Editing a nanobody against a DUF1508 domain-containing protein

The target was a DUF1508 domain-containing protein from Actinomycetes, possibly a single domain of it: MAGTQRFDVDGETFDVTQHVTAPGRYQFAWVSGRNRGYGFTSNTSDDRAMTQEQIVSQIRSFLAQVDPDTGYLAD

The starting nanobody, numbered sequentially like the target, was: QLQLVESGGGLVQPGGSLRLSCAASGFPFNTKIMAWVRQPHGKGLEYIATIAKNGNFTWYSDSVKGRFTISRDNAKNTLYLQMNSLKPEDTAMYYCAKTTGGSPNPGDIDYKGQGTQVTVSS

Structure prediction before any mutation:
């Protein structure tokens, strides 16, 4: 189940790729973000694949932690 | 007193692996974004990985993505860097850093430790 899927969440676009050999590991490329090439990696605690709802939840959690002045994660 | 103490560096052959540790004290570790930065001899600092305060979001520079893994154990106030498939160009002093945010900008480093040397050479 490898491949990249595009998500549109709260006006932002992400390309989400599941790792080929670690099914709970996902790369989230923030396509609509102001910083070219920025995004994040997220892993499930049990290395099981994320559901679609979990992927959307990760995107929303990430966006809630972003500093709008810089476009990067904030404390 | 705020301290960041790196360990685990050393001499390793190309293709080898090392695991770096950073013991943190003197601040609420679990509330801060943490980073690994490196400085090759005679060159500037390079951000290589960052990790969100609860460990759920990580970022890697293109130079290390796929080979290095940042992690943290908030119960032990410890930051880690697993380094696989090491190359000669990974040779540098490696620093654990407390940052003011997730920006990979050297001006945003709040504090860094004394560093641990990693040398990749045949």
């Amino acid at each position: 189940m490898a491949g990249t899927q595009r998500f549109d969440v709260d006006g932002e676009t992400f390309d989400v790729t599941q790792h080929v050999t670690a099914p709970g590991r996902y790369q989230f490329a923030w396509v609509s973000g102001r910083n070219r090439g920025y995004g994040f990696t997220s892993n499930t605690s049990d290395d099981r694949a994320m559901t679609q709802e979990q992927i959307v939840s990760q995107i929303r959690s990430f966006l809630a932690q972003v500093d709008p002045d810089t476009g990067y994660l904030a404390d | 007193q705020l301290q960041l103490v790196e360990s685990g560096g050393g001499l390793v052959q190309p293709g080898g692996s090392l695991r770096l540790s950073c013991a943190a004290s003197g601040f609420p570790f679990n509330t801060k974004i943490m980073a690994w930065v490196r400085q090759p001899h005679g060159k500037g600092l390079e951000y290589i990985a960052t990790i969100a305060k609860n460990g759920n979001f990580t970022w890697y520079s293109d130079s290390v993505k796929g080979r290095f893994t940042i992690s943290r154990d908030n119960a032990k106030n410890t930051l880690y860097l697993q380094m696989n498939s090491l190359k000669p160009e990974d040779t540098a002093m490696y620093y654990c850093a407390k940052t003011t945010g997730g920006s990979p900008n050297p001006g945003d480093i709040d504090y860094k430790g004394q560093g641990t040397q990693v040398t990749v050479s045949s």

All structures and effects here were computed, and none was measured by experiment.

Binding-wise, the I33F/N56T variant was predicted to be impaired, so the starting nanobody stayed as the working design. Binder Ile33 had rested against target Leu73, Ala74 and Asp75, while binder Asn56 only grazed the surface. A phenyl ring may have crowded that target loop, but no reliable complex emerged to show it.

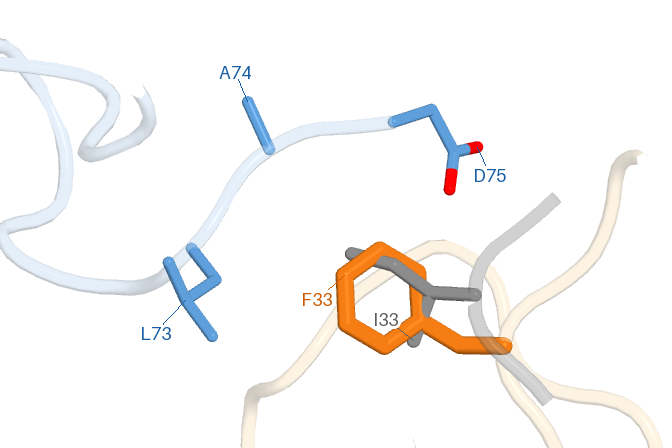
I33F beside target Leu73, Ala74 and Asp75, with the old side chain gray, the new one orange and target residues blue. The close-ups each come from a single predicted structure, whose polar contacts are dashed; the description keeps to bonds found in a majority of the models.

Carrying I33Y/F57K, the binder was expected to attach far less firmly, and the variant was dropped. Binder Phe57 had nestled among target Phe40, Ser61, Phe62, Gln65 and Leu73. Lysine's charge probably suited this largely greasy patch poorly, although the binding mode was uncertain and another ring at binder position 33 could share the blame.

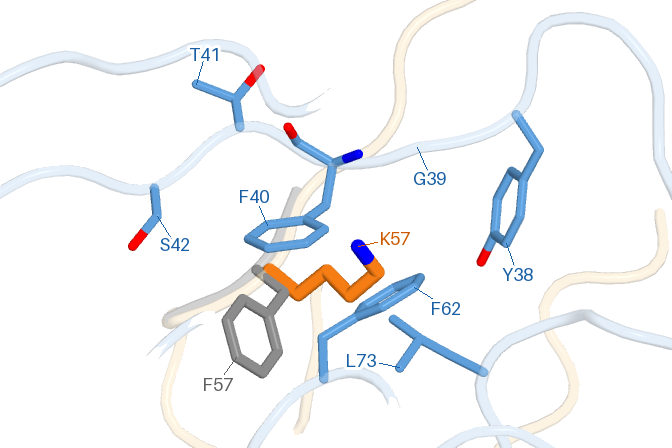
F57K, laid onto the earlier design's pose, with target Phe40, Phe62 and Leu73.

The predicted outcome for T31D/N56G/D110E, against the working design, was a wash, and it was not kept. Binder positions 31 and 56 skimmed the target before and after, and 110 made no lasting contact, which may explain the tolerance. Binder Tyr60 settled against target Thr41 without evident benefit.

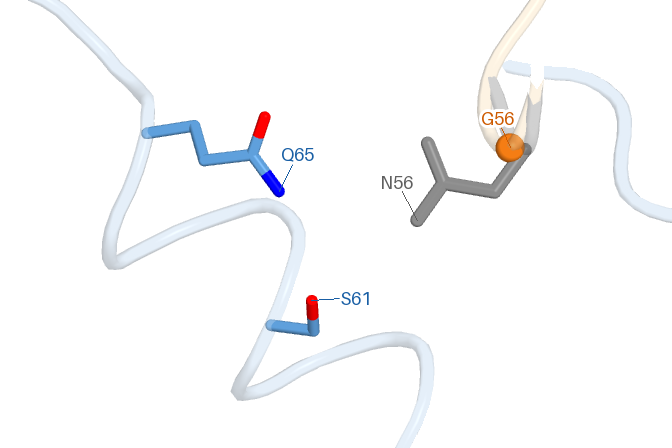
N56G near target Ser61 and Gln65.

I33L/G101S/G102S was worth a look, because it improved modelled binding, becoming the working design. Binder Ser102 kept glycine's backbone hydrogen bond with target Leu73 and added bonds to target Tyr38 and the Leu73 backbone, as a small hydroxyl side chain can. Binder Leu33 sat much like isoleucine, though with less packing against target Asp75. Binder Ser101 made only glancing contact, and neighboring Thr100 gained a backbone bond with target Asp75.

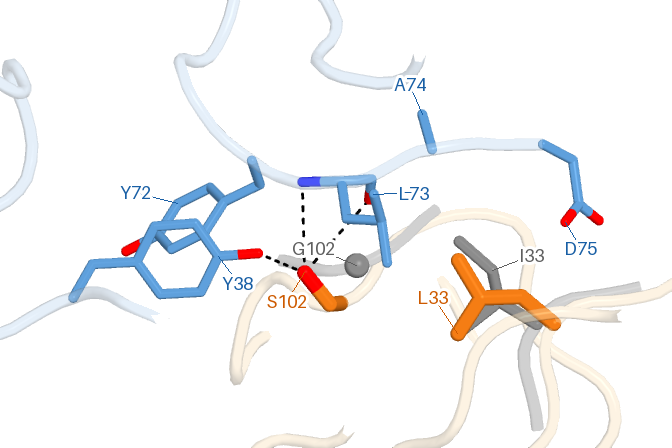
I33L and G102S with target Tyr38 and Tyr72 through Asp75.

For engagement of the target, N56F/T100E/S102G was a computed loss and was discarded. Binder position 56 kept its backbone bond to target Ser42, but binder Gly102 gave up serine's extra hydrogen bonds. Binder Glu100 lost the backbone bond with target Asp75, perhaps through repulsion between the acids. Either loss could have mattered.

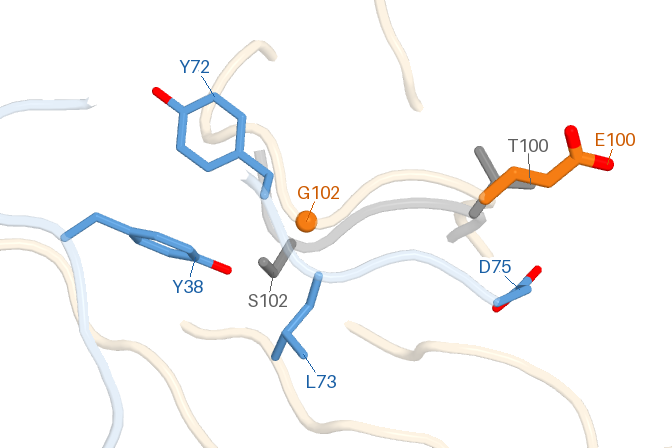
S102G and T100E with target Tyr38, Leu73 and Asp75.

The L33I/S101G variant was essentially unchanged in predicted binding, so the working design stood. Binder Ile33 regained its packing against target Asp75, while binder Thr100 lost its bond there. Since G102S was this variant's only difference from the start, that serine probably supplied most of the earlier gain.

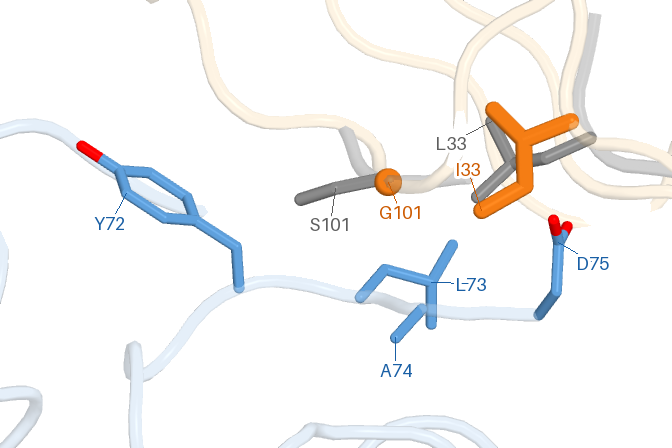
L33I and S101G along target Tyr72 through Asp75.

With F57L, the binder was predicted to hold less firmly, and phenylalanine stayed. Leucine still reached target Phe40, Phe62 and Leu73 but no longer packed against Ser61 and Gln65 on the target helix. New contact between binder Tyr60 and target Thr41 did not compensate. The patch apparently needed the ring's breadth as well as its hydrophobicity.

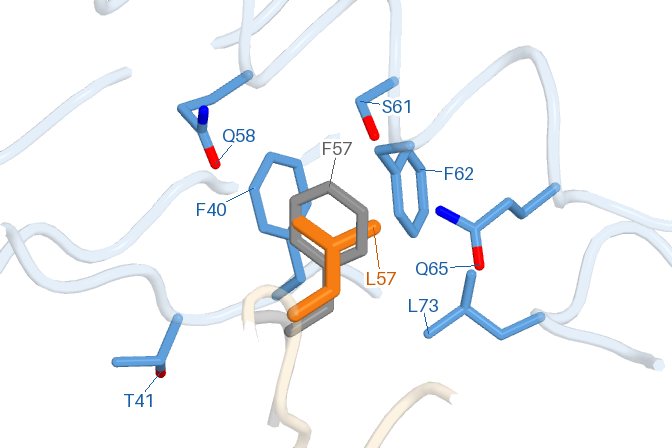
F57L among target Phe40, Ser61, Phe62, Gln65 and Leu73.

Compared with the working design, F57Y/T58S/T100Y came out as a large predicted loss and was set aside. In the binder, Phe57 had covered the hydrophobic patch, while Thr58 and Thr100 had made backbone bonds with target Thr41 and Asp75, respectively. The variant could not be placed reliably, so contacts offered no explanation.

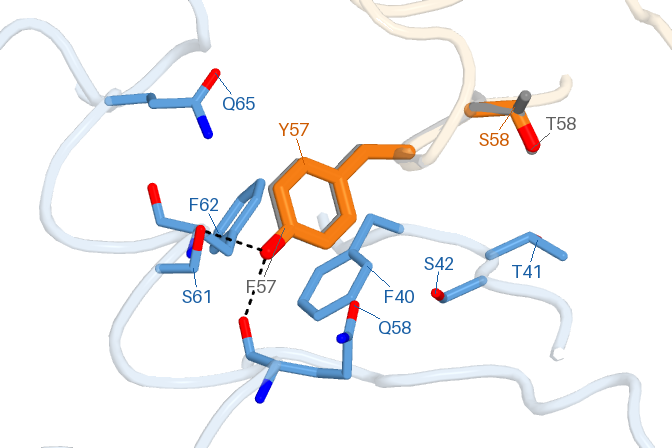
F57Y and T58S with target Phe40, Thr41, Ser61 and Phe62.

T58S alone deserved a look, because it improved computed binding, and it was carried forward. Binder Ser58 retained the backbone pairing with Thr41 on the target strand but lost threonine's additional hydrogen bond to that backbone. The contacts did not explain the gain, though the result made this edit an unlikely culprit in the previous variant.

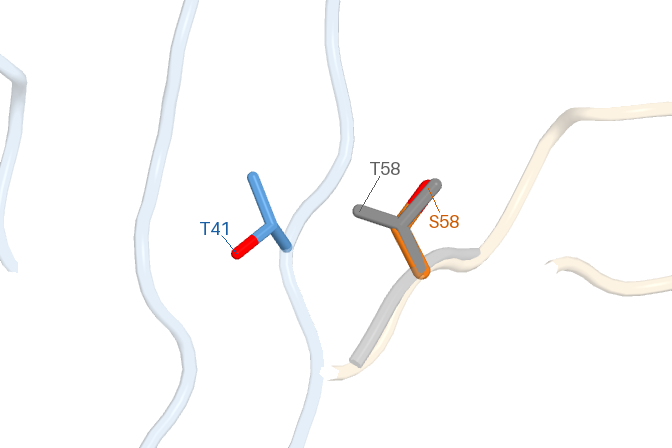
T58S beside target Thr41.

The modelled outcome of L33I/F57Y/T100Y was a large loss, leaving the working design as it was. Binder Tyr57 hydrogen-bonded to target Ser61 and the backbone of target Gln58 and Phe62, but its packing shifted from target Gln58 and Gln65 to Leu73. Binder Tyr100 kept the backbone bond with target Asp75. Ile33 had been tolerated in the binder before, so suspicion fell on the tyrosines. Burying a hydroxyl may have cost more than its bonds repaid, but F57Y and T100Y were never tried apart.

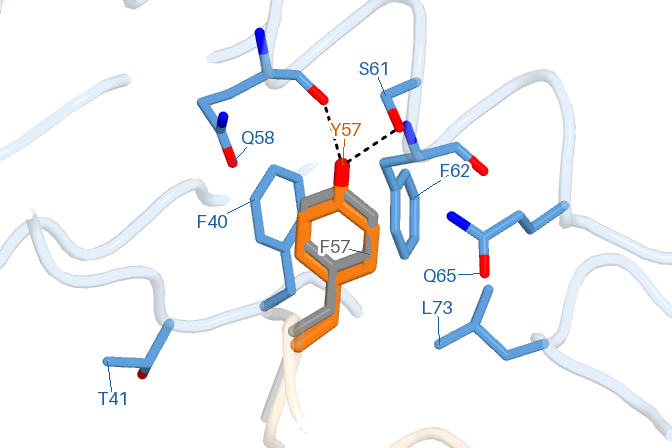
F57Y among target Phe40, Gln58, Ser61, Phe62 and Gln65.

Binding-wise, A52S/T100R was predicted to be improved, and it became the working design. Binder Ser52, like alanine, only brushed target Gln65 and Leu73. Binder Arg100 kept the backbone bond with target Asp75, and binder Ser101 gained a bond to the backbone of target Leu73. A positive charge near the aspartate plausibly helped, but no salt bridge appeared and neither edit was isolated.

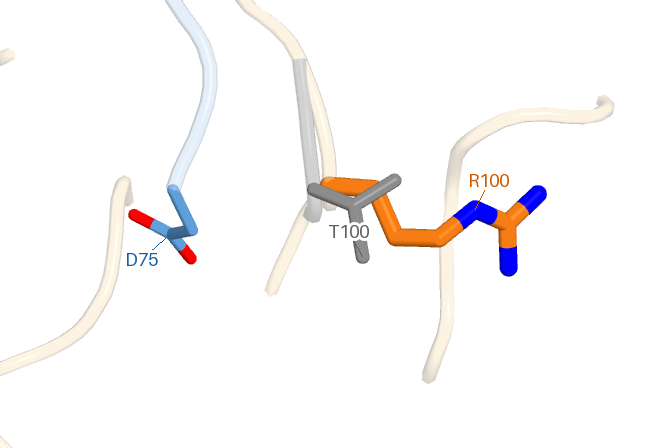
T100R beside target Asp75.

Carrying S103I, the binder was expected to attach less firmly, so serine was retained. Isoleucine kept the contact with target Tyr72 and added target Tyr38. However, binder Arg100 and Ser101 lost their hydrogen bonds to the target, and binder Pro104 came off target Tyr72. The branched side chain seemed to disturb its own loop.

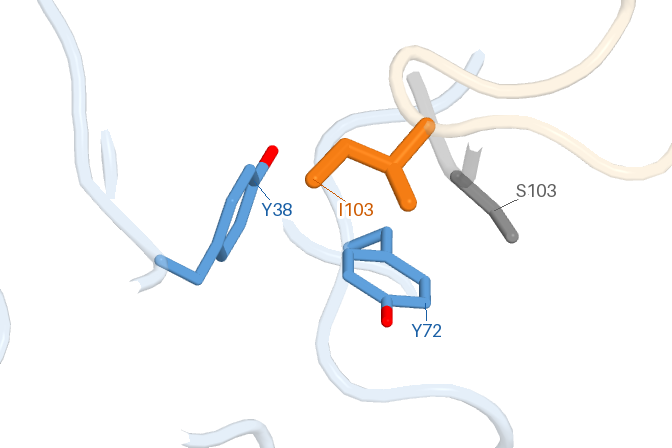
S103I with target Tyr38 and Tyr72.

Relative to the working design, F57L/R100Q/S102G was a predicted loss and was not adopted. Binder Leu57 again gave up target Ser61 and Gln65, binder Gln100 lost the bond with target Asp75, and binder Gly102 kept only its backbone pairing with target Leu73. F57L had already hurt alone, and the thinner hydrogen bonding probably contributed too.

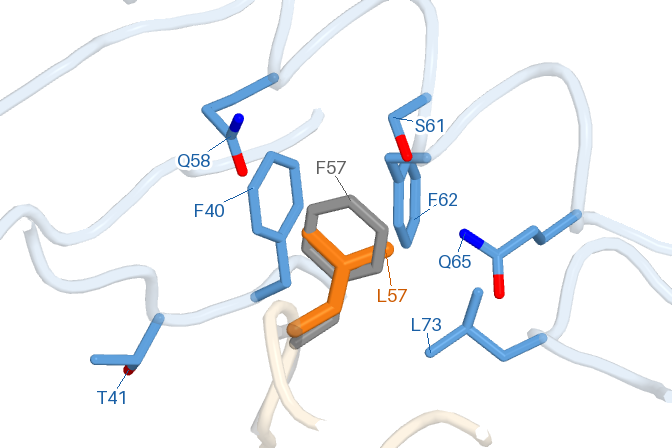
F57L with target Phe40, Ser61, Phe62, Gln65 and Leu73.

K32H/S52L/F57T was worth a look, because it severely impaired modelled binding; it was dropped. Binder Lys32 and Ser52 had touched the target only lightly, so replacing the well-packed ring with a small polar threonine was the likeliest cause. Without a trustworthy structure, crowding by binder Leu52 also remained possible.

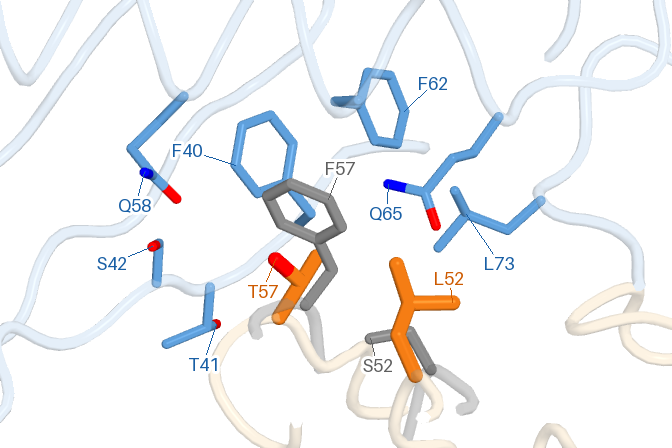
F57T and S52L near target Phe40, Phe62, Gln65 and Leu73.

N30S/T31E/D108T brought no real change in predicted engagement and was not kept. Binder positions 30 and 108 still lacked steady contact, and 31 still grazed target Asp75. Binder Ser102 gained packing against target Leu73, while binder Asp110 came near the like-charged target Asp75, possibly offsetting it.

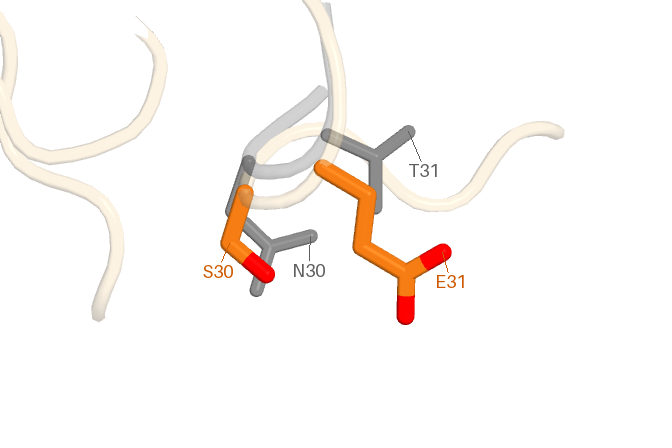
T31E and N30S, with no target residue close enough to draw.

The N30S/N54D/P106I variant was improved in computed binding and was kept. Binder Asp54 now just reached target Gln65, while binder positions 30 and 106 had no stable contact before or after. Elsewhere, binder Thr69 gained a hydrogen bond to target Arg25, and binder Ser102 packed against target Leu73. The benefit was probably indirect and could not be assigned to one edit.

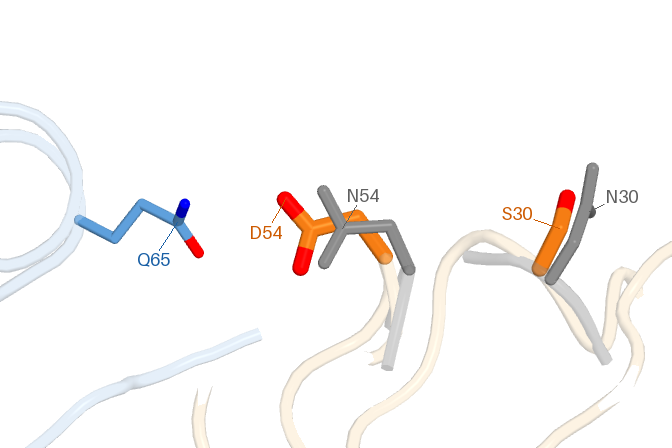
N54D and N30S, with target Gln65.

The best design, predicted to bind far better than the start and modelled with a confident interface, carried N30S/I33L/A52S/N54D/T58S/T100R/G101S/G102S/P106I: QLQLVESGGGLVQPGGSLRLSCAASGFPFSTKLMAWVRQPHGKGLEYIATISKDGNFSWYSDSVKGRFTISRDNAKNTLYLQMNSLKPEDTAMYYCAKTRSSSPNIGDIDYKGQGTQVTVSS

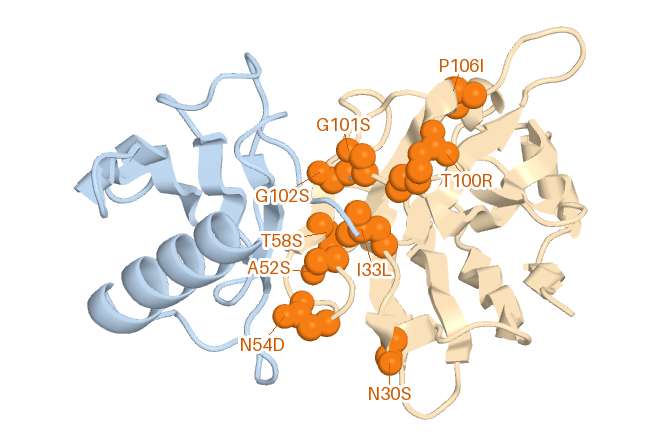
The final complex, with the target pale blue, the binder pale orange and side chains differing from the start as orange spheres.

Overall, the predictions favored phenylalanine at binder position 57, spanning target Phe40 and the helix around Phe62. Beside it they preferred serine to threonine at 58, pairing with the backbone of target Thr41, while binder Trp59, never varied, lay against target Tyr38. Along the target's Tyr72 to Asp75 loop, they favored a binder with leucine or isoleucine at 33, a hydrogen-bonding serine at 102 and a small serine at 103, with arginine at 100 a plausible help. The clearest edits to avoid were F57L and S103I. On the weaker evidence of combined edits, the predictions also disfavored a binder with lysine, threonine or tyrosine at 57, aromatics at 33, glutamate, glutamine or tyrosine at 100, or glycine at 102.